# Substitutions in a minibinder against an Acidobacteriota DUF5678 protein

The target was a DUF5678 domain-containing protein from Acidobacteriota.

Target sequence: MSAEALDSIKKQMAVLTKQEKFVLANYLLEQAKAEAETENGKNIEDDEAKRRQLEWLKTNREKYAGQYVALDGDKLVGHGATIREAHEQAKQNGVKSAFLVRVFAEETTVSAGL

Starting binder sequence: SSPYDRFLRRQARAYIEDVKKGKVSPEDASEWYLNNALQLVSPERAIRHLIRFMRALKRRLAQ

Structure prediction before any mutation:
Amino acid sequence: MSAEALDSIKKQMAVLTKQEKFVLANYLLEQAKAEAETENGKNIEDDEAKRRQLEWLKTNREKYAGQYVALDGDKLVGHGATIREAHEQAKQNGVKSAFLVRVFAEETTVSAGL
Amino acid sequence: SSPYDRFLRRQARAYIEDVKKGKVSPEDASEWYLNNALQLVSPERAIRHLIRFMRALKRRLAQ
């Protein structure tokens, strides 16, 4: 994270409540631990994971519309009617930071793009 | 106007509804929402999305 990025974050945090700051601090601490243990610097793998997650959503939108899904890259590790259900299934599969998203029916303008 | 920004805003609405229905705590929803944002956009943009999410959540829970 660049010094400019950190400064911008600090300015926006001034409007957060104590509880919101606690949530953010916990997340940043978890990120620092993950960086110390594994990949750092340039991370082409992270960009590829993002692409795989989004491609999975495009391909599987109709099947899971109205549900939440938990993805680890392009691997489905949880799903359910609620965020908690999807999250808990991901935890059971050992994935702590799954990409937890609501799947929408194909009503967005994105579905019509070239 | 970024497709990632639009996606995250739609996700925010869904998360807030689940918090209102008692299906997830505000704290868990905020943590998981931030994690999603960090996977799609830069850290600066992700924090901006989180702040907007937390403000919107506070408004909806206050009403």

All structures and binding effects described here were computed, and none was measured.

## Trial 1: p.Arg6Ala + p.Leu38Phe + p.Glu44Asn

Predicted affinity after p.Arg6Ala + p.Leu38Phe + p.Glu44Asn was sharply reduced relative to the starting design, which remained the current lead. Binder Leu38 had packed against target Tyr27, and binder Glu44 against target Ala5, but neither replacement kept a steady contact. Binder position 6 had none before or after. Packing against target Leu54, Ile83 and Ser97 also diminished, suggesting a general loosening that could not be assigned to one substitution.

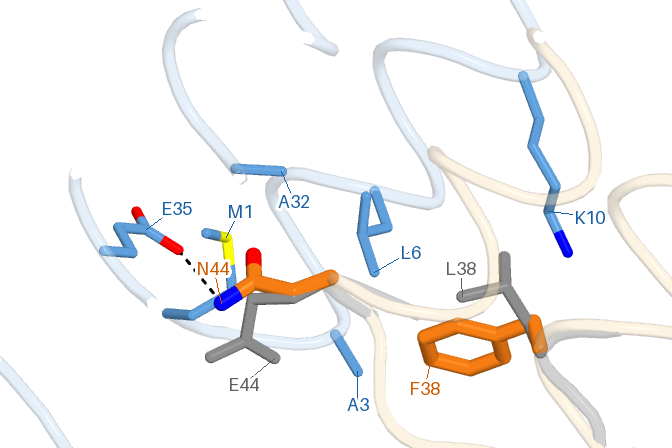
Binder p.Glu44Asn and p.Leu38Phe with target Met1, Leu6, Ala32 and Glu35, the old binder overlaid on the new pose (old side chains gray, new ones orange, target residues blue). Here and below, any dashes link polar atoms that lie close in one sampled model; the description keeps to bonds found in a majority of the models.

## Trial 2: p.Ile47Leu + p.Arg48Glu

The pair p.Ile47Leu + p.Arg48Glu was expected to leave binding about as it was, and was not kept. Binder Ile47 had rested on target Ile9 and Leu24, whereas Leu47 rested on target Leu28, trading one hydrophobic contact surface for another. Binder Arg48 had only grazed target Gln12, which may explain why reversing its charge was tolerated.

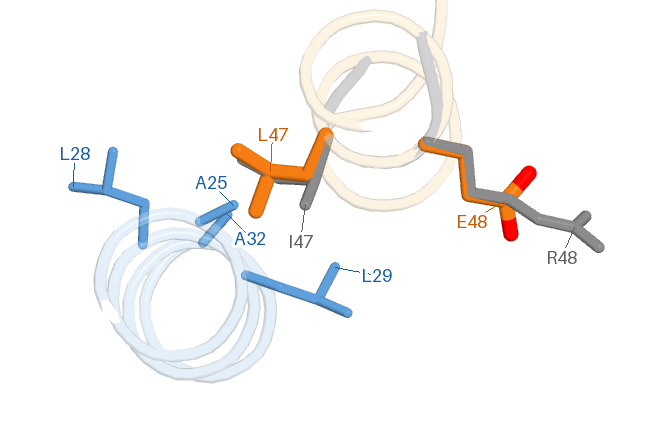
Binder p.Ile47Leu and p.Arg48Glu with target Ala25, Leu28, Leu29 and Ala32, the old binder overlaid on the new pose.

## Trial 3: p.Gln11Arg + p.Tyr15Phe + p.Gln39His

The p.Gln11Arg + p.Tyr15Phe + p.Gln39His variant was predicted to be a far worse binder than the current lead, and was dropped. Without the tyrosine hydroxyl, binder Phe15 lost the hydrogen bond to the backbone of target Leu100, and it also left target Tyr68. Binder His39 lost the glutamine's hydrogen bond to target Gln53. Binder Arg11 still bonded to the backbone of target Arg102, but added positive charge beside it. Any of these could have contributed.

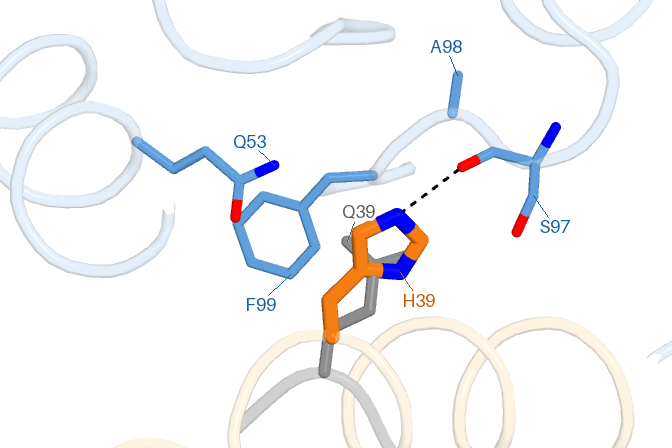
Binder p.Gln39His with target Gln53, Ser97, Ala98 and Phe99.

## Trial 4: p.Ala14Val + p.Lys23Leu

Computed affinity improved after p.Ala14Val + p.Lys23Leu, and this variant became the current lead. In the binder's first helix, Val14 gave up alanine's backbone hydrogen bond to target Tyr68, but packed against target Phe104 as well as Arg102. In the following loop, Lys23 had lain against target Thr82, while Leu23 only brushed target Ile83 and Arg84. Extra nonpolar packing and less positive charge near the target's arginines were both plausible benefits.

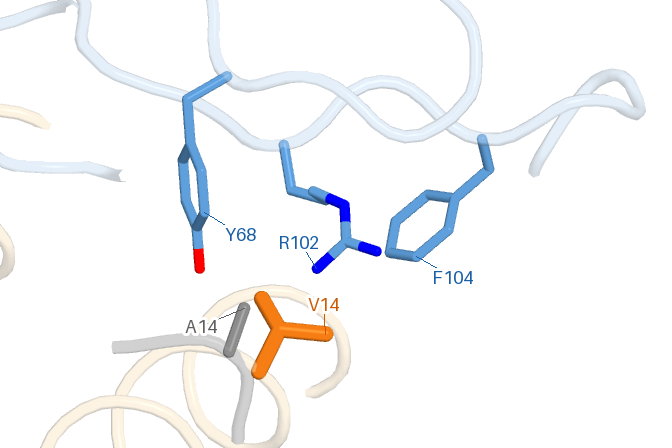
Binder p.Ala14Val with target Tyr68, Arg102 and Phe104.

## Trial 5: p.Phe7Trp + p.Gln39Tyr

Together, p.Phe7Trp + p.Gln39Tyr were expected to weaken binding greatly, so the current lead stood. Binder Phe7 had sat against target Leu57, Phe99, Val101 and Val110, and binder Gln39 had hydrogen-bonded to target Gln53 and the Ser97 backbone. The variant could not be placed reliably on the target, leaving its contacts unknown. Two larger rings beside target Phe99 may have been too much to accommodate.

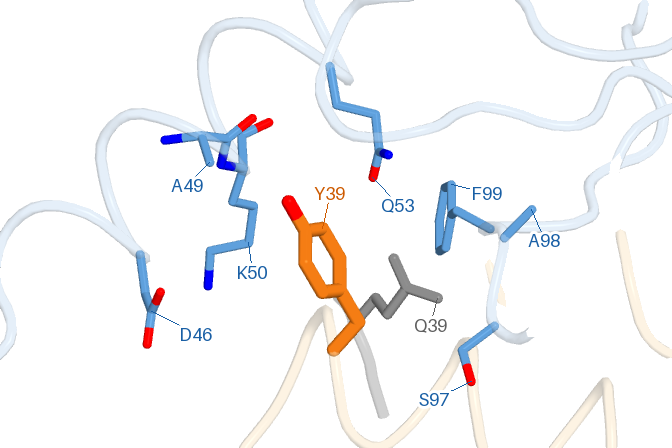
Binder p.Gln39Tyr with target Lys50, Gln53, Ser97 and Phe99.

## Trial 6: p.Pro3Glu + p.Arg10Gln

The p.Pro3Glu + p.Arg10Gln variant was modelled as about as good a binder as the current lead, and did not replace it. Binder Glu3 lost proline's contact with target Val110, while binder Gln10 packed against target Phe104 as arginine had. That contact apparently needed no positive charge.

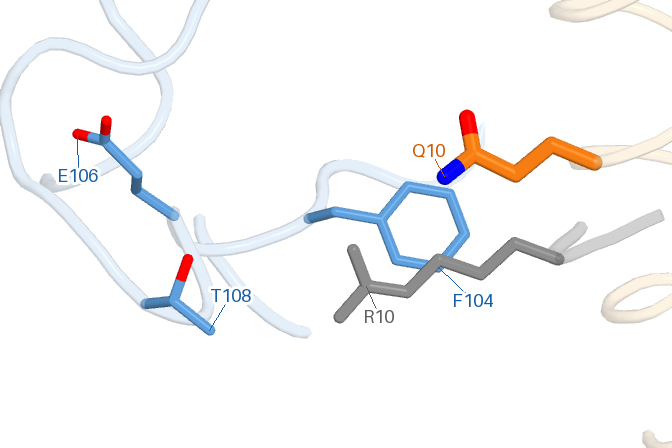
Binder p.Arg10Gln with target Phe104, Glu106 and Thr108.

## Trial 7: p.Leu40Phe + p.Lys58Arg

Predicted affinity fell steeply after p.Leu40Phe + p.Lys58Arg, and the pair was discarded. Binder Phe40 kept leucine's contacts with target Lys50 and Phe99, but the binder as a whole shifted, losing packing against target Val110 and Tyr27. In the third helix, Arg58 had no steady partner, where lysine had skimmed target Val15, Thr17 and Glu20. The bulkier ring at position 40 may have displaced the binder.

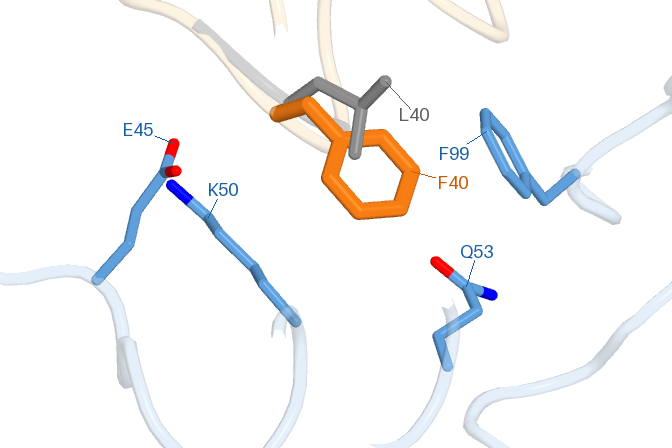
Binder p.Leu40Phe with target Glu45, Lys50, Gln53 and Phe99, the old binder overlaid on the new pose.

## Trial 8: p.Arg6Ala + p.Gln11Ala

The combination p.Arg6Ala + p.Gln11Ala was expected to weaken binding severely, and was not kept. Binder Gln11 had packed against target Val101 and Arg102 and bonded to the latter's backbone, all of which alanine lost. Binder Arg6 gave up only a glancing contact with target Thr109. The vacancy at position 11 seemed the likelier cause, although p.Arg6Ala had also been present in trial 1.

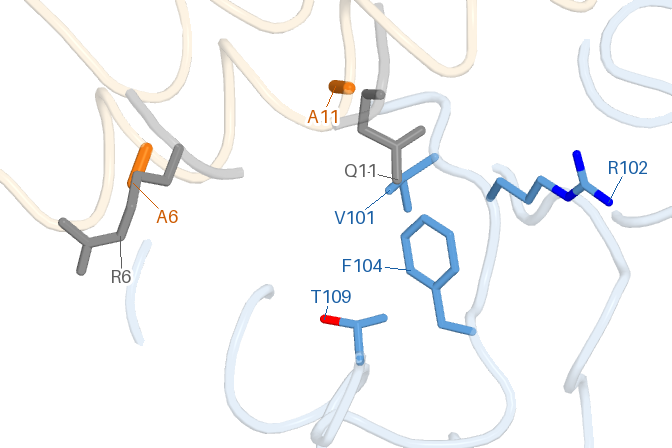
Binder p.Gln11Ala and p.Arg6Ala with target Val101, Arg102, Phe104 and Thr109.

## Trial 9: p.Arg6His + p.Val24Thr + p.Arg48Gln

By prediction, the p.Arg6His + p.Val24Thr + p.Arg48Gln variant bound about as well as the current lead, which stayed in place. Binder His6 settled against target Thr109, and in the binder loop Thr24 exchanged valine's packing on target Ile83 for a hydrogen bond to target Arg84. Binder position 48 still only grazed target Gln12. A new hydrogen bond need not bring a net gain, since it replaces bonds to water.

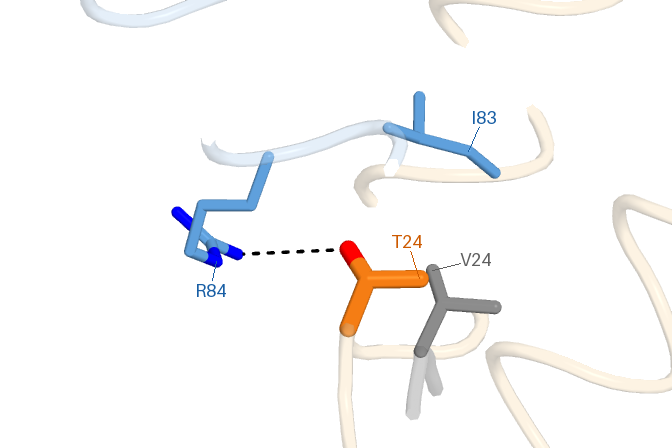
Binder p.Val24Thr with target Ile83 and Arg84.

## Trial 10: p.Glu31Tyr + p.Trp32Gln

Computed affinity after p.Glu31Tyr + p.Trp32Gln was greatly reduced, and neither substitution was retained. In the binder's second helix, Trp32 had covered target Ile83, His87 and Leu100, whereas Glu31 had hardly reached target Val23. No dependable bound arrangement emerged for the variant. Removing a broad ring from a largely hydrophobic patch was the more obvious suspect.

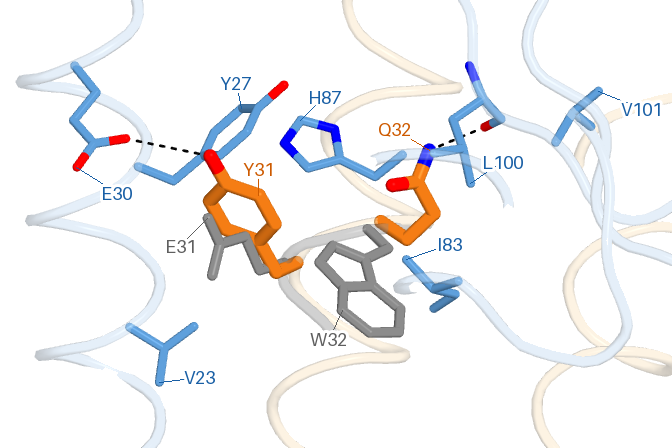
Binder p.Trp32Gln and p.Glu31Tyr with target Val23, Tyr27, Ile83, His87 and Leu100.

## Trial 11: p.Tyr15Met + p.Leu40Gln + p.Arg55Tyr

The set p.Tyr15Met + p.Leu40Gln + p.Arg55Tyr was expected to weaken binding greatly, and was dropped. Like phenylalanine earlier, binder Met15 kept target Ile83 but lost target Tyr68 and the bond to the Leu100 backbone. Binder Gln40 stayed on target Phe99 and traded target Lys50 for a hydrogen bond to Gln53. Binder Tyr55 packed against target Val15 as arginine had. The recurring losses at position 15 pointed to the tyrosine, without isolating it.

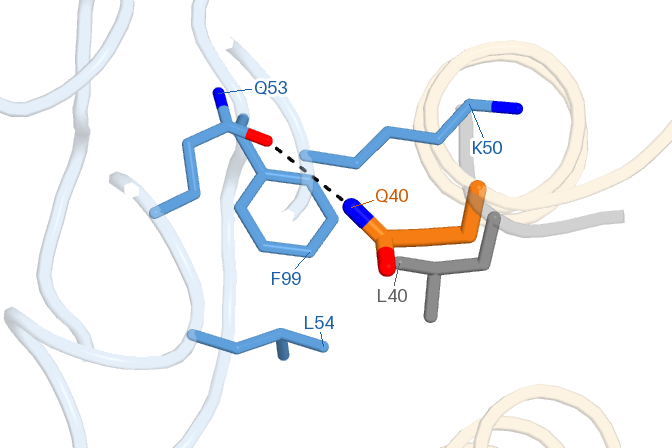
Binder p.Leu40Gln with target Lys50, Gln53, Leu54 and Phe99.

## Trial 12: p.Pro3Tyr + p.Gln11Ile

The p.Pro3Tyr + p.Gln11Ile variant was predicted to be a better binder than the current lead, and took its place. Binder Tyr3 packed against target Leu54, where proline had touched target Val110, and binder Phe7 made the same switch. Binder Ile11 stayed on target Val101 but gave up glutamine's contacts with target Arg102, including the hydrogen bond. That bond was therefore dispensable here, perhaps because isoleucine, unlike alanine, still covered the hydrophobic face of the target strand.

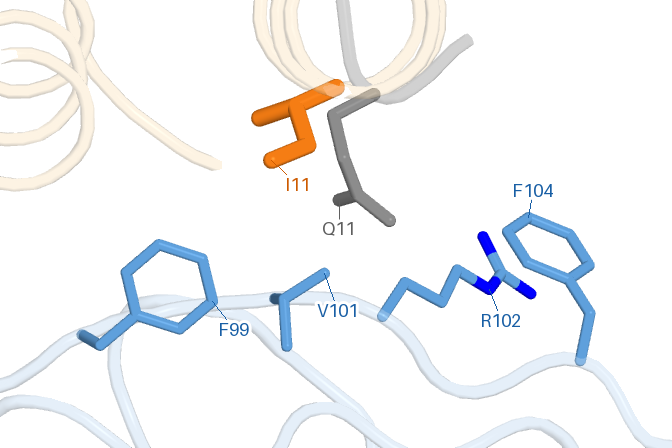
Binder p.Gln11Ile with target Phe99, Val101, Arg102 and Phe104.

## Trial 13: p.Asn36Met + p.Leu38Trp

Predicted affinity dropped sharply after p.Asn36Met + p.Leu38Trp, leaving the current lead unchanged. Binder Met36 still touched target Phe99 but lacked asparagine's hydrogen bond to the target Leu100 backbone. Binder Trp38 reached beyond target Tyr27 to Leu28 and Gln31, while binder Phe7 lost target Leu54 and Phe99. Either an unsatisfied backbone group or crowding by tryptophan could have outweighed the added packing.

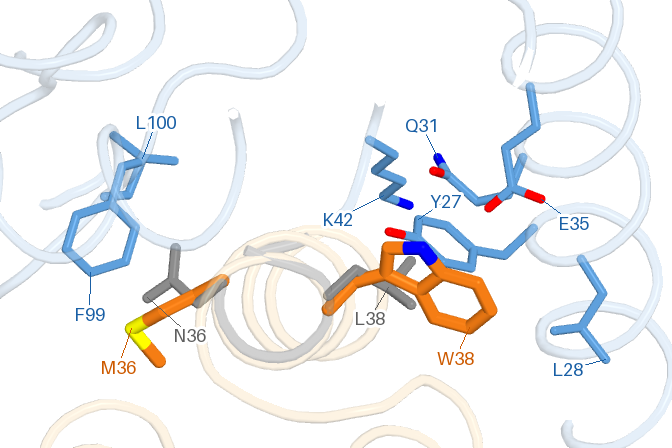
Binder p.Asn36Met and p.Leu38Trp with target Tyr27, Leu28, Gln31, Phe99 and Leu100.

## Trial 14: p.Arg10Lys + p.Ser30Gln + p.Trp32Tyr

The set p.Arg10Lys + p.Ser30Gln + p.Trp32Tyr was expected to leave binding much as it was, and was not adopted. Binder Tyr32 lost target Arg84 but preserved tryptophan's packing against target Ile83, His87 and Leu100, along with a hydrogen bond to His87. Binder positions 10 and 30 made at most faint contact before and after. Set beside trial 10, this suggested that either aromatic ring could serve at position 32.

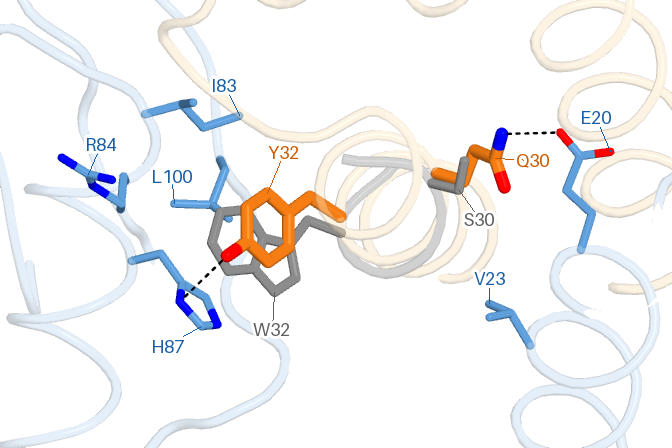
Binder p.Trp32Tyr and p.Ser30Gln with target Glu20, Val23, Ile83, His87 and Leu100.

## Trial 15: p.Phe7Arg + p.Leu38Ile

The p.Phe7Arg + p.Leu38Ile variant was computed to bind about as well as the current lead, which was retained. Binder Ile38 packed against target Tyr27 just as leucine had. Binder Arg7 kept target Phe99 but lost phenylalanine's contacts with target Leu54, Leu57 and Val101. The contacts did not explain why this cost so little.

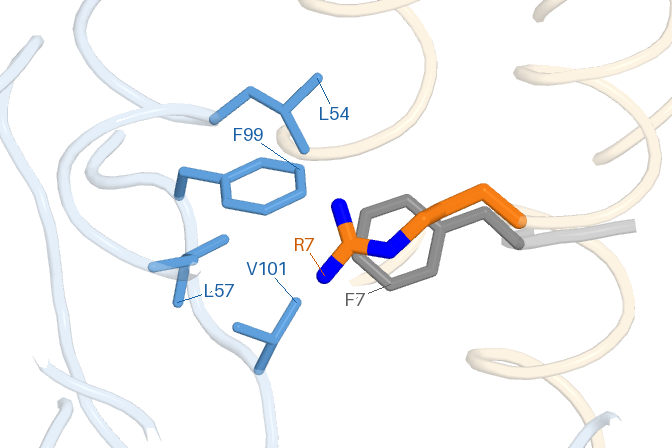
Binder p.Phe7Arg with target Leu54, Leu57, Phe99 and Val101.

## Trial 16: p.Glu31Arg + p.Leu40Ile + p.Lys58Arg

Predicted affinity improved after p.Glu31Arg + p.Leu40Ile + p.Lys58Arg, making this variant the current lead. Binder Glu31 had lacked a steady partner, but Arg31 lay against target Tyr27 and formed a salt bridge with target Glu30. Binder Arg58, where lysine had only brushed target Thr17, packed against it, formed a salt bridge with target Glu20 and bonded to the target Val15 backbone. Binder Ile40 kept leucine's packing against target Lys50 and Phe99, though not the backbone hydrogen bond to Lys50.

Both arginines plausibly suited the acidic side chains of this target helix. Arg58 had found no partner in trial 7, so its value probably depended on how the binder sat.

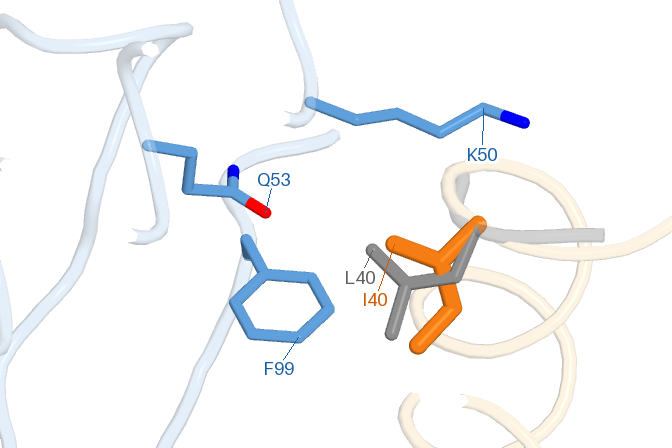
Binder p.Leu40Ile with target Lys50, Gln53 and Phe99.

## Trial 17: p.Leu23Val + p.Arg58Lys

The pair p.Leu23Val + p.Arg58Lys was expected to weaken binding, and was not kept. Binder Lys58 held the bond to the target Val15 backbone but lost target Thr17 and the salt bridge to Glu20. Binder Val23 packed against target Thr82, which leucine had only skimmed. This supported a role for arginine's longer reach at position 58, though the loop substitution could have contributed.

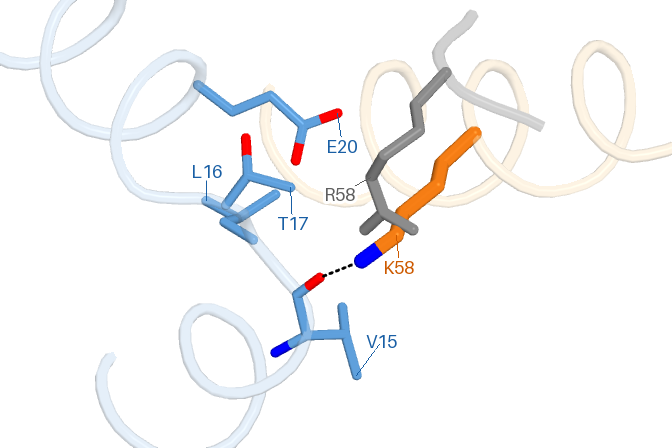
Binder p.Arg58Lys with target Val15, Leu16, Thr17 and Glu20.

## Trial 18: p.Leu38Phe + p.Ile40Gln

The p.Leu38Phe + p.Ile40Gln variant was predicted to be about as good a binder as the current lead, and did not displace it. Binder Phe38 packed against target Gln31 as leucine did. Binder Gln40 stayed on target Phe99 and replaced packing against target Lys50 with hydrogen bonds to Lys50 and Gln53. Both residues had appeared in variants with large predicted losses, in trials 1 and 11, so those losses probably reflected the accompanying substitutions or the different background.

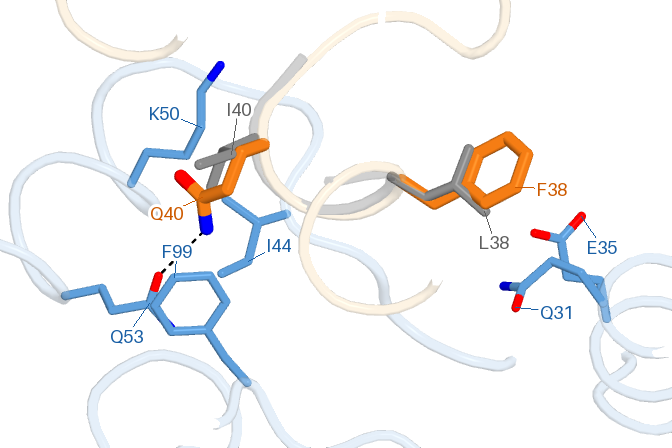
Binder p.Ile40Gln and p.Leu38Phe with target Gln31, Lys50, Gln53 and Phe99.

## The final design

The best design came from trial 16 and carried p.Pro3Tyr + p.Gln11Ile + p.Ala14Val + p.Lys23Leu + p.Glu31Arg + p.Leu40Ile + p.Lys58Arg. It was predicted to bind far better than the starting design, with a confidently modelled interface.

Final binder sequence: SSYYDRFLRRIARVYIEDVKKGLVSPEDASRWYLNNALQIVSPERAIRHLIRFMRALRRRLAQ

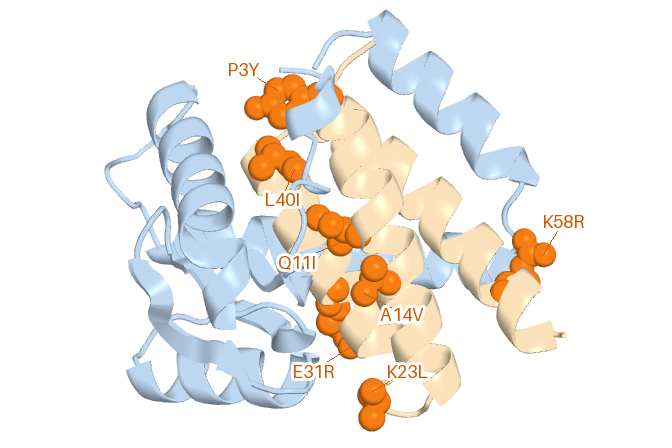
The final complex, with the target pale blue, the binder pale orange and the side chains that differed from the start as orange spheres.

## What the target wanted from a binder

Because substitutions always came in groups, each preference was an inference. The predictions favored nonpolar cover for target Leu54, Phe99, Val101 and Phe104, supplied by binder Tyr3, Phe7, Ile11 and Val14, although position 7 also accepted arginine. They favored an aromatic ring, tryptophan or tyrosine, at binder position 32 against target Ile83, His87 and Leu100.

Within that packing, they favored keeping binder Tyr15 and Asn36, which hydrogen-bonded to the target Leu100 backbone, and Gln39, which bonded to the target Ser97 backbone. Along the target helix bearing Glu20 and Glu30, they favored arginines at binder positions 58 and 31, beside hydrophobic packing from binder Leu34, Ile47, Ile51 and Met54.

Binder position 40 accepted leucine, isoleucine or, in one background, glutamine, and position 38 accepted leucine, isoleucine or, in that same background, phenylalanine. The changes to avoid were those that accompanied large predicted losses: tryptophan at binder position 7 or 38, phenylalanine at 40, alanine at 6 or 11, arginine at 11, glutamine at 32, and the tested replacements of Tyr15, Asn36 and Gln39.